What a DUF6795 surface asks of an antibody, one mutation at a time

The target is a DUF6795 domain-containing protein from the bacterium Paucibacter aquatile; the sequence used here may be only one domain of it. "DUF" marks a domain of unknown function. The binder is an antibody Fv, a heavy and a light variable domain.

Target sequence: MANSSPLVIFSQVKGTVLEQGRAVVGAVIERQVEWNDEKSTDRAKTAADGSFVLPALTRKASLLDRLLPSEPMVKQTILILHEGKSYKAWYFFKRNYKDNGELDGRPIQMVCRLEREPAKHGEVFGICELQ

Starting design, heavy chain then light chain: VH: QVQLVQSGAEVKKPGASVKVSCKASGYISTKLRFSWVRQAPGQGLEWMGVISLGGSPNYAQKLQGRVTMTTDTSTSTAYMELRSLRSDDTAVYYCARSHNKRMGVWGQGTTVTVSS VL: DIQMTQSPSSLSASVGDRVTITCRASEDVELEVSWYQQKPGKAPKLLIYAADYLHTGVPSRFSGSGSGTDFTLTISSLQPEDFATYYCQQWKGPTTFGQGTKLEIK

Modelled complex:
Amino acid sequence: MANSSPLVIFSQVKGTVLEQGRAVVGAVIERQVEWNDEKSTDRAKTAADGSFVLPALTRKASLLDRLLPSEPMVKQTILILHEGKSYKAWYFFKRNYKDNGELDGRPIQMVCRLEREPAKHGEVFGICELQ
Amino acid sequence: QVQLVQSGAEVKKPGASVKVSCKASGYISTKLRFSWVRQAPGQGLEWMGVISLGGSPNYAQKLQGRVTMTTDTSTSTAYMELRSLRSDDTAVYYCARSHNKRMGVWGQGTTVTVSS
Amino acid sequence: DIQMTQSPSSLSASVGDRVTITCRASEDVELEVSWYQQKPGKAPKLLIYAADYLHTGVPSRFSGSGSGTDFTLTISSLQPEDFATYYCQQWKGPTTFGQGTKLEIK
């Protein structure tokens, strides 16, 4: 059996992409993560109703990760790529490794309207409203 | 807790080179990054570049061609060499640990005086 | 390179005053701004990172705000030890500092 809880680097994200109230179909949802000099990227696409899911990203905790002083900080970015344009959906610095720890235990659910300008929504920067 | 200790003050003539060292102690990782920042008398902070232990440097464009940053992973020491010194290179030279894109730990500074 | 422009360049204030220092980026840096305090003869000291997060050990009278291109450092009630030079820094691109704001006793 595993001796360690996984480190949650980015909790699951569920969202919907709209433009002028209409679903944006087939948009690329690009997630970028920077953690301890590790950079990673993964992608999803919006479905017919504009919805998308990005699964949680986890890492195994090494023995060094548990024994050494740390300042948890994961740079989290989500971009929406549509028709040659890039939209800032999510910019956040996660300072814990807890599942849903970005929003203090609330699941990440958001509605992203491409016509909006990026702004701060709580501690998250981007165009999406948190549900 | 990481501490950064820099080499001592230097007095140089124009045209010479200077090499400043920055030794890290405490928690040490090959993924630590060191930024070099200088400050001329009465002036603001100027970023010079960054290097990870065991990695390749990235230099400020202004200094490209005159600066070399290196590391020695066995001693956890970063080095900054500035060549073809001019009087306006007179400054305090700092190393700082760059961690998660912030400089939370700084060396004590190294005064370099370039005088004719 | 992304330029950071601080305002004002210098400021005179009294103990107990509320002080605001601003920093403008030449392009969108999202939340990737830090603030530093420097006293004469000393290395800079990190105050604020990621626009509005207090570094460990920094008094709560310091706060940061902003996103995109406009950022603010606020000291809610000046103390004698707060008279120093303050710098903003962006780290979205190759890092650059603002030119500094010298805060002096009135």

Binder residues carry the prefix H: or L: for their chain, and residues without a prefix belong to the target. Numbers run straight along each chain, not by an antibody numbering scheme. Structures and binding outcomes alike are computed here, and none has been measured.

In the starting model, the heavy chain sits over the target's loops. H:Y27 rests on L68, H:R33 forms a salt bridge with D37, H:N100 touches M73, and H:R102 pairs with E71. The light chain covers the neighboring strands. L:D28 and L:E30 both form salt bridges with K88, L:E32 pairs with K75, and L:A50 and L:W91 lie against F93. Further out, L:L31 and L:D52 reach K120. Each mutant below is built on the current lead, which at the outset is this design.

Problem: The mutation L:Y53K replaces a tyrosine in the second light-chain loop that packs against R95 and E123 and hydrogen-bonds to E123. Does it raise, lower or preserve binding to the target?

Solution: It is predicted to lower it, so the starting design remains the current lead. The model finds no reliable placement for the lysine. A likely reason is that the ring is lost and a positive charge arrives near R95, which is also positive.

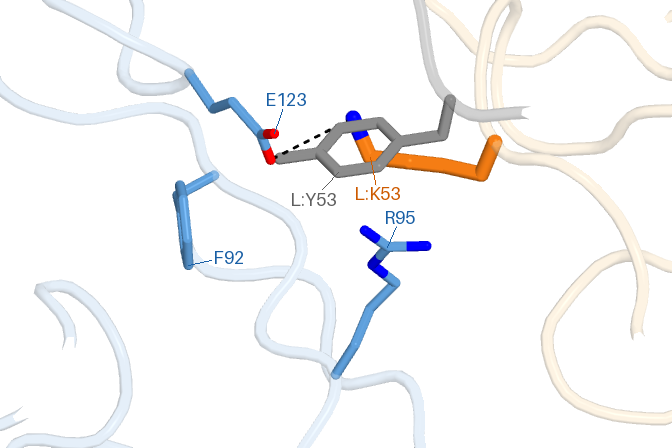
The L:Y53K mutation with target residues F92, R95 and E123; the old side chain is gray, the new one orange and the target's residues blue. The close-ups each come from a single predicted structure, whose polar contacts are dashed; the text goes by what most predictions agree on, which may be fewer bonds.

Problem: Two heavy-chain mutations come together in H:Y27D + H:R102H. H:Y27, in the first loop, rests on L68, while H:R102, in the third, forms a salt bridge with E71. What does the pair do to the interaction with the target?

Solution: Nothing notable is expected; the interaction holds, and the current lead stays. H:D27 now touches P69 and H:H102 packs against M73. L:T56 gains a hydrogen bond to E71, while L:E30 loses its bond to Y91. The new E71 contact may help offset the lost salt bridge, but the two mutations can't be judged separately.

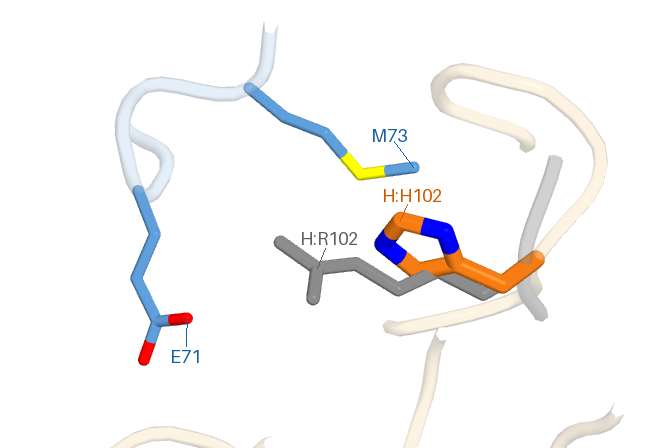
The H:R102H mutation with target residues E71 and M73.

Problem: L:L31W swaps a leucine in the first light-chain loop for tryptophan. The leucine packs against K120 and F125. Is this mutant predicted to bind the target more strongly?

Solution: No, it is predicted to bind far more weakly, and the current lead is unchanged. The tryptophan has no dependable position in the model. Its wide, rigid ring system is probably too bulky for a spot that holds a leucine.

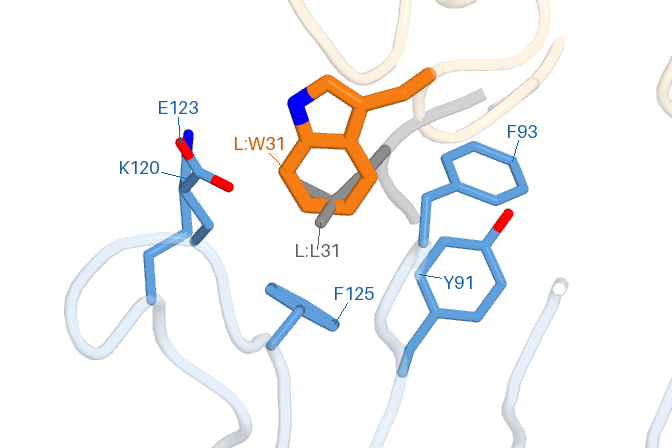
The L:L31W mutation with target residues Y91, F93, K120, E123 and F125.

Problem: H:R33K + H:N100K places two lysines in the heavy-chain loops. H:R33 forms a salt bridge with D37, and H:N100 packs against M73. If the binder carried both, would its binding get stronger?

Solution: No, binding is predicted to stay about the same, so the pair is not carried forward. H:K33 keeps the salt bridge with D37, as its positive charge would suggest. H:K100 stays on M73 and adds a hydrogen bond to the backbone of E71. On the light chain, L:E30 loses its hydrogen bond to Y91 and L:Y53 its packing on E123.

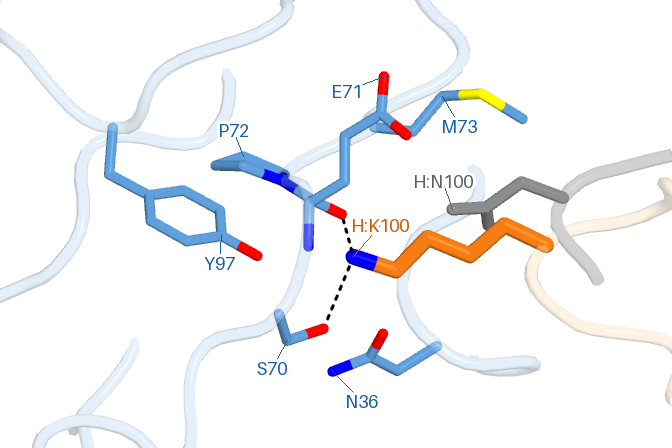
The H:N100K mutation with target residues N36, S70, E71, P72, M73 and Y97.

Problem: H:G104D gives a side chain to a glycine in the third heavy-chain loop, one with no steady contact of its own. Pick the right word for this mutant's binding: stronger or weaker?

Solution: Weaker, according to the prediction, and the current lead stands. H:D104 makes only marginal contact with S70. H:S29, H:L32 and H:R33 pick up contacts with R66, L68 and D37, but H:R102 loses its salt bridge with E71 and L:W91 its packing on F93. Adding a charged side chain where there was none probably disturbs the neighboring contacts.

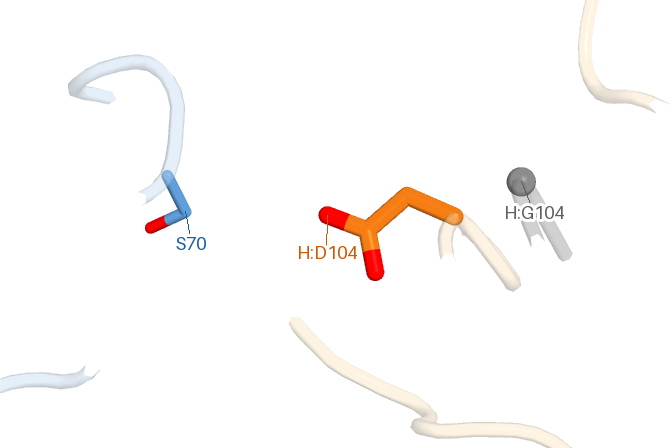
The H:G104D mutation with target residue S70.

Problem: L:L31R returns to the leucine that packs against K120 and F125, this time with a long, positively charged replacement. Does it disrupt the binder's association with the target?

Solution: No, the association is predicted to be unaffected, and the current lead stays. The arginine packs against Y91, but its charge lies close to K120, also positive. H:R33 gains packing on D37. The new packing and the unfavorable charge pairing may roughly cancel.

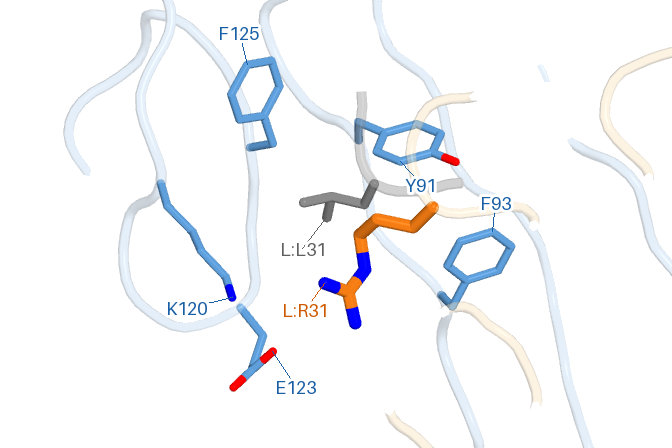
The L:L31R mutation with target residues Y91, F93, K120, E123 and F125.

Problem: L:D28N removes a negative charge from the first light-chain loop, where the aspartate forms a salt bridge with K88. Does it raise, lower or preserve binding?

Solution: It is predicted to preserve it, without displacing the current lead. L:N28 has no lasting contact with the target. L:E30 loses its hydrogen bond to Y91, and L:Y49 and L:Y53 lose packing on R95 and E123, while H:R33 gains packing on D37. L:E30 still pairs with K88, which may be why the lost salt bridge costs so little.

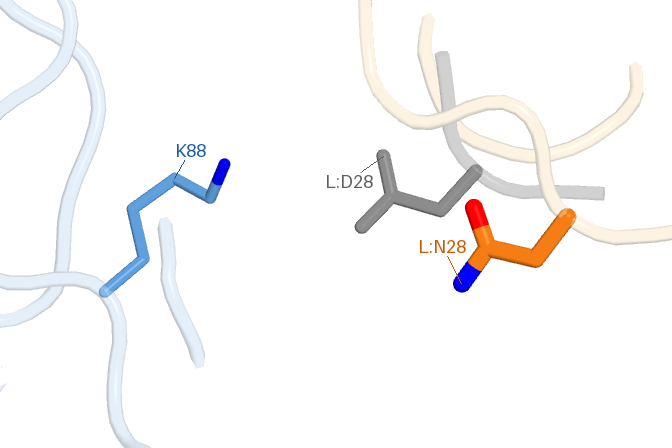
The L:D28N mutation with target residue K88.

Problem: H:N100D changes the asparagine that packs against M73 into its acidic counterpart. What does this do to the interaction with the target?

Solution: It is predicted to tighten it, and H:N100D becomes the current lead. The aspartate packs on W35 and N36, and its side chain hydrogen-bonds to the backbone of N36 and D37. Its own backbone also bonds to D37. Nearby, H:K31 gains a salt bridge with E38 and H:H99 a hydrogen bond to N36. These contacts probably outweigh the closeness of two negative charges, H:D100 and D37, and the loss of several light-chain contacts, including the salt bridge from L:D52 to K120.

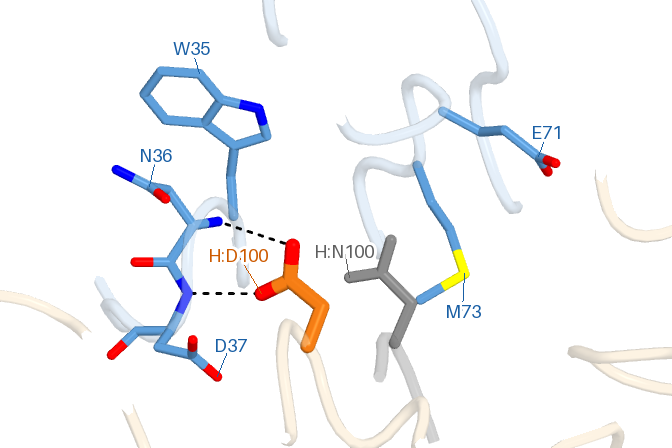
The H:N100D mutation with target residues W35, N36, D37, E71 and M73.

Problem: H:D100N + L:H55R restores the asparagine and alters the second light-chain loop. In the current lead, H:D100 holds W35, N36 and D37, while L:H55 hydrogen-bonds to E71. Is this mutant predicted to bind more strongly?

Solution: No, it is predicted to bind more weakly, so H:D100 and L:H55 both stay. H:N100 still hydrogen-bonds to the backbone of N36 and D37, adds M73, and packs on M73 instead of W35 and N36. L:R55 has only a slight contact with E71. Lost packing on W35 and N36 may contribute, but this mutant alone can't show which mutation is responsible.

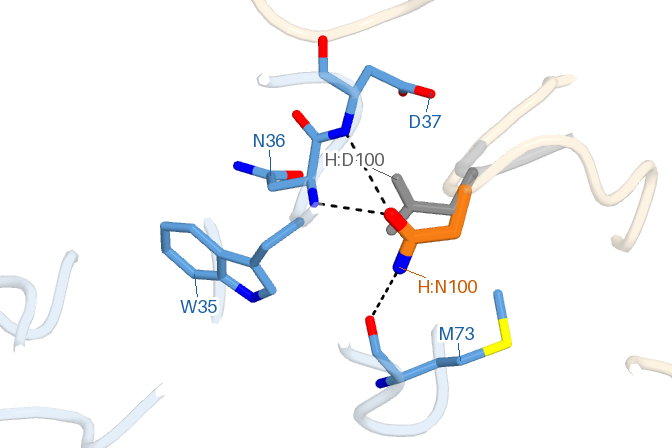
The H:D100N mutation with target residues W35, N36, D37 and M73.

Problem: L:E30L + L:Y53W makes two light-chain changes. L:E30 forms a salt bridge with K88 and packs on Y91. L:Y53 packs on F93 and R95 and hydrogen-bonds to the backbone of F93. If the binder carried both, would its binding get stronger?

Solution: Yes, it is predicted to get stronger, and both mutations join the current lead. L:L30 still packs on Y91 and L:W53 on R95. L:D52 gains a salt bridge with R95, while L:Y49 loses its hydrogen bond to E71. Greasy and aromatic side chains suit the neighborhood of Y91 and F93, which is a plausible reason, but the credit can't be divided between the two.

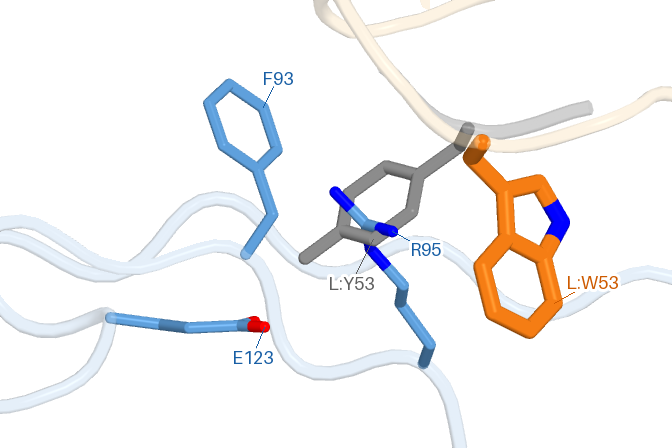
The L:Y53W mutation with target residues F93, R95 and E123.

Problem: H:R102T shortens an arginine that forms a salt bridge with E71, hydrogen-bonds to that residue's backbone and packs on M73. Which word fits the mutant's binding, stronger or weaker?

Solution: Weaker, and by a large margin in the prediction; the arginine stays in the current lead. H:T102 has no lasting contact, and the whole binder shifts on the target. H:K31 loses E38, H:H99 loses N36, and H:D100 loses its side-chain bond to the backbone of N36. Threonine is probably too short, and lacks the charge, to replace what arginine does here.

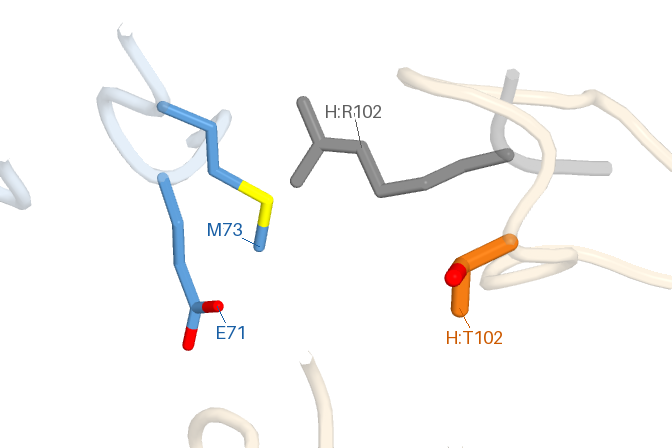
The H:R102T mutation with target residues E71 and M73.

Problem: L:A50Y puts a large aromatic residue in place of a small alanine that packs on F93. Does it disrupt the binder's association with the target?

Solution: Yes, the association is predicted to be badly disrupted, and the current lead keeps its alanine. The model gives no trustworthy position for the tyrosine. There is probably too little room for a bulky ring at this spot.

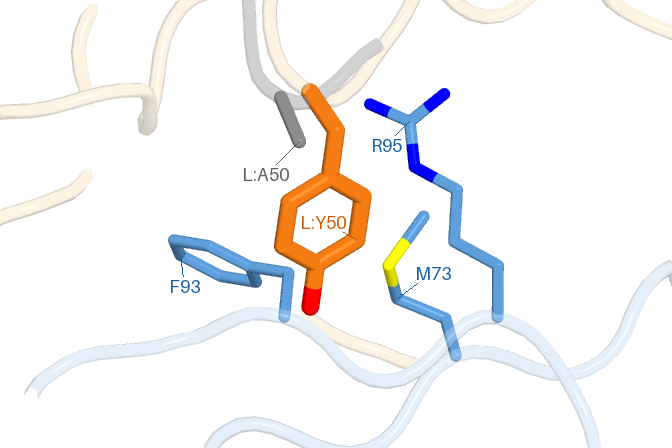
The L:A50Y mutation with target residues M73, F93 and R95.

Problem: L:H55R is now tried by itself. In the current lead, L:H55 hydrogen-bonds to E71. Does the mutation raise, lower or preserve binding?

Solution: It is predicted to raise it, and L:R55 enters the current lead. The arginine itself makes little contact with E71, but L:Y49 now hydrogen-bonds to E71 and H:H99 to S70, while L:A50 loses its packing on F93. A positive charge near acidic E71 may help, though the direct contacts don't fully explain the gain.

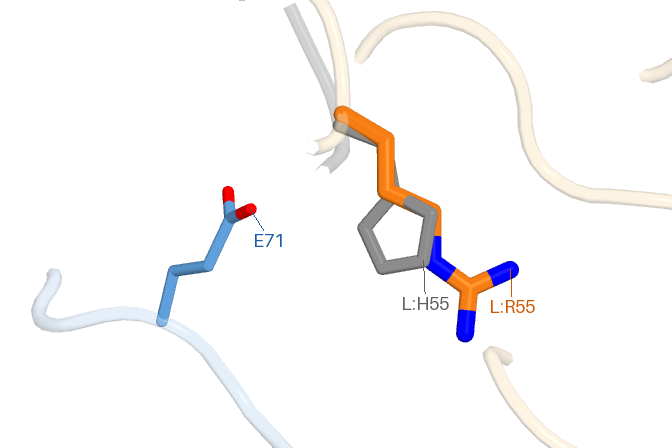
The L:H55R mutation with target residue E71.

Problem: H:D100L replaces the aspartate that packs on W35 and N36 and bonds to the backbone of N36 and D37. What does a greasy side chain here do to the interaction?

Solution: It is predicted to loosen it severely, so the aspartate remains. H:L100 packs on E34 and M73 instead. H:K31 loses its salt bridge with E38, and H:H99 its bonds to N36 and S70. New contacts from H:R97, H:R102 and L:L30 don't make up for this. Leucine's side chain can't form hydrogen bonds, which probably matters beside these polar loop residues.

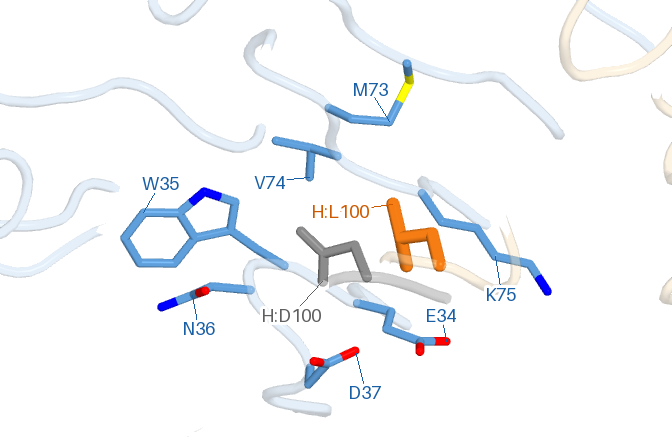
The H:D100L mutation with target residues E34, W35, N36, D37, M73, V74 and K75.

The overall best is therefore the design carrying H:N100D + L:E30L + L:Y53W + L:H55R, predicted to bind far more strongly than the starting design.

Final design, heavy chain then light chain: VH: QVQLVQSGAEVKKPGASVKVSCKASGYISTKLRFSWVRQAPGQGLEWMGVISLGGSPNYAQKLQGRVTMTTDTSTSTAYMELRSLRSDDTAVYYCARSHDKRMGVWGQGTTVTVSS VL: DIQMTQSPSSLSASVGDRVTITCRASEDVLLEVSWYQQKPGKAPKLLIYAADWLRTGVPSRFSGSGSGTDFTLTISSLQPEDFATYYCQQWKGPTTFGQGTKLEIK

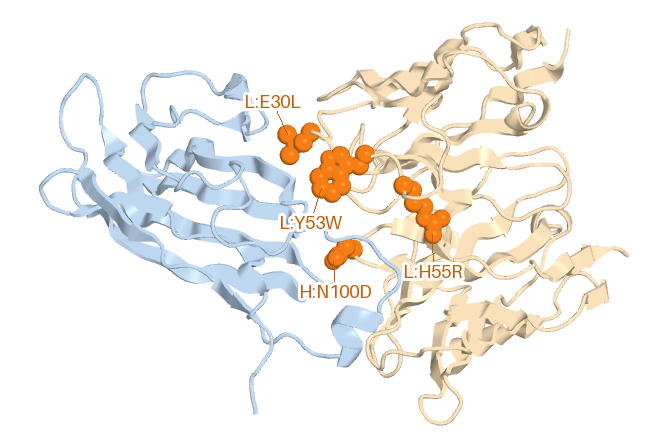
The whole final complex, with the target pale blue, the binder pale orange and the side chains that differ from the start shown as orange spheres.

What does this target want from a binder? On the heavy chain, the predictions favor aspartate at H:100, set against W35, N36 and D37; leucine there is strongly disfavored. Positive residues at H:31 and H:33 face E38 and D37, and lysine seems tolerable at H:33, though it was tried only alongside another mutation. H:102 favors arginine, which reaches E71 and M73. Threonine fails badly there in the predictions, while histidine held up in a pair. H:104 is best left as glycine.

On the light chain, the surface around Y91, F93 and R95 favors an aromatic residue at L:53, not lysine, and probably accepts leucine at L:30, although L:E30L and L:Y53W were never separated. L:50 should stay small and L:31 should not become tryptophan. Arginine at L:55 is favored in the later background; its earlier pairing with H:D100N did worse, which makes the loss of H:D100 the likelier culprit. L:E32 pairs with K75, and L:Y49 and L:T56 hydrogen-bond to E71. None of those three was mutated, so their value is inferred from contacts alone.

The broader lesson is to match charge and hydrogen bonds at the loops, keep flat or greasy side chains over the aromatic strands, and avoid bulk where the fit is already close.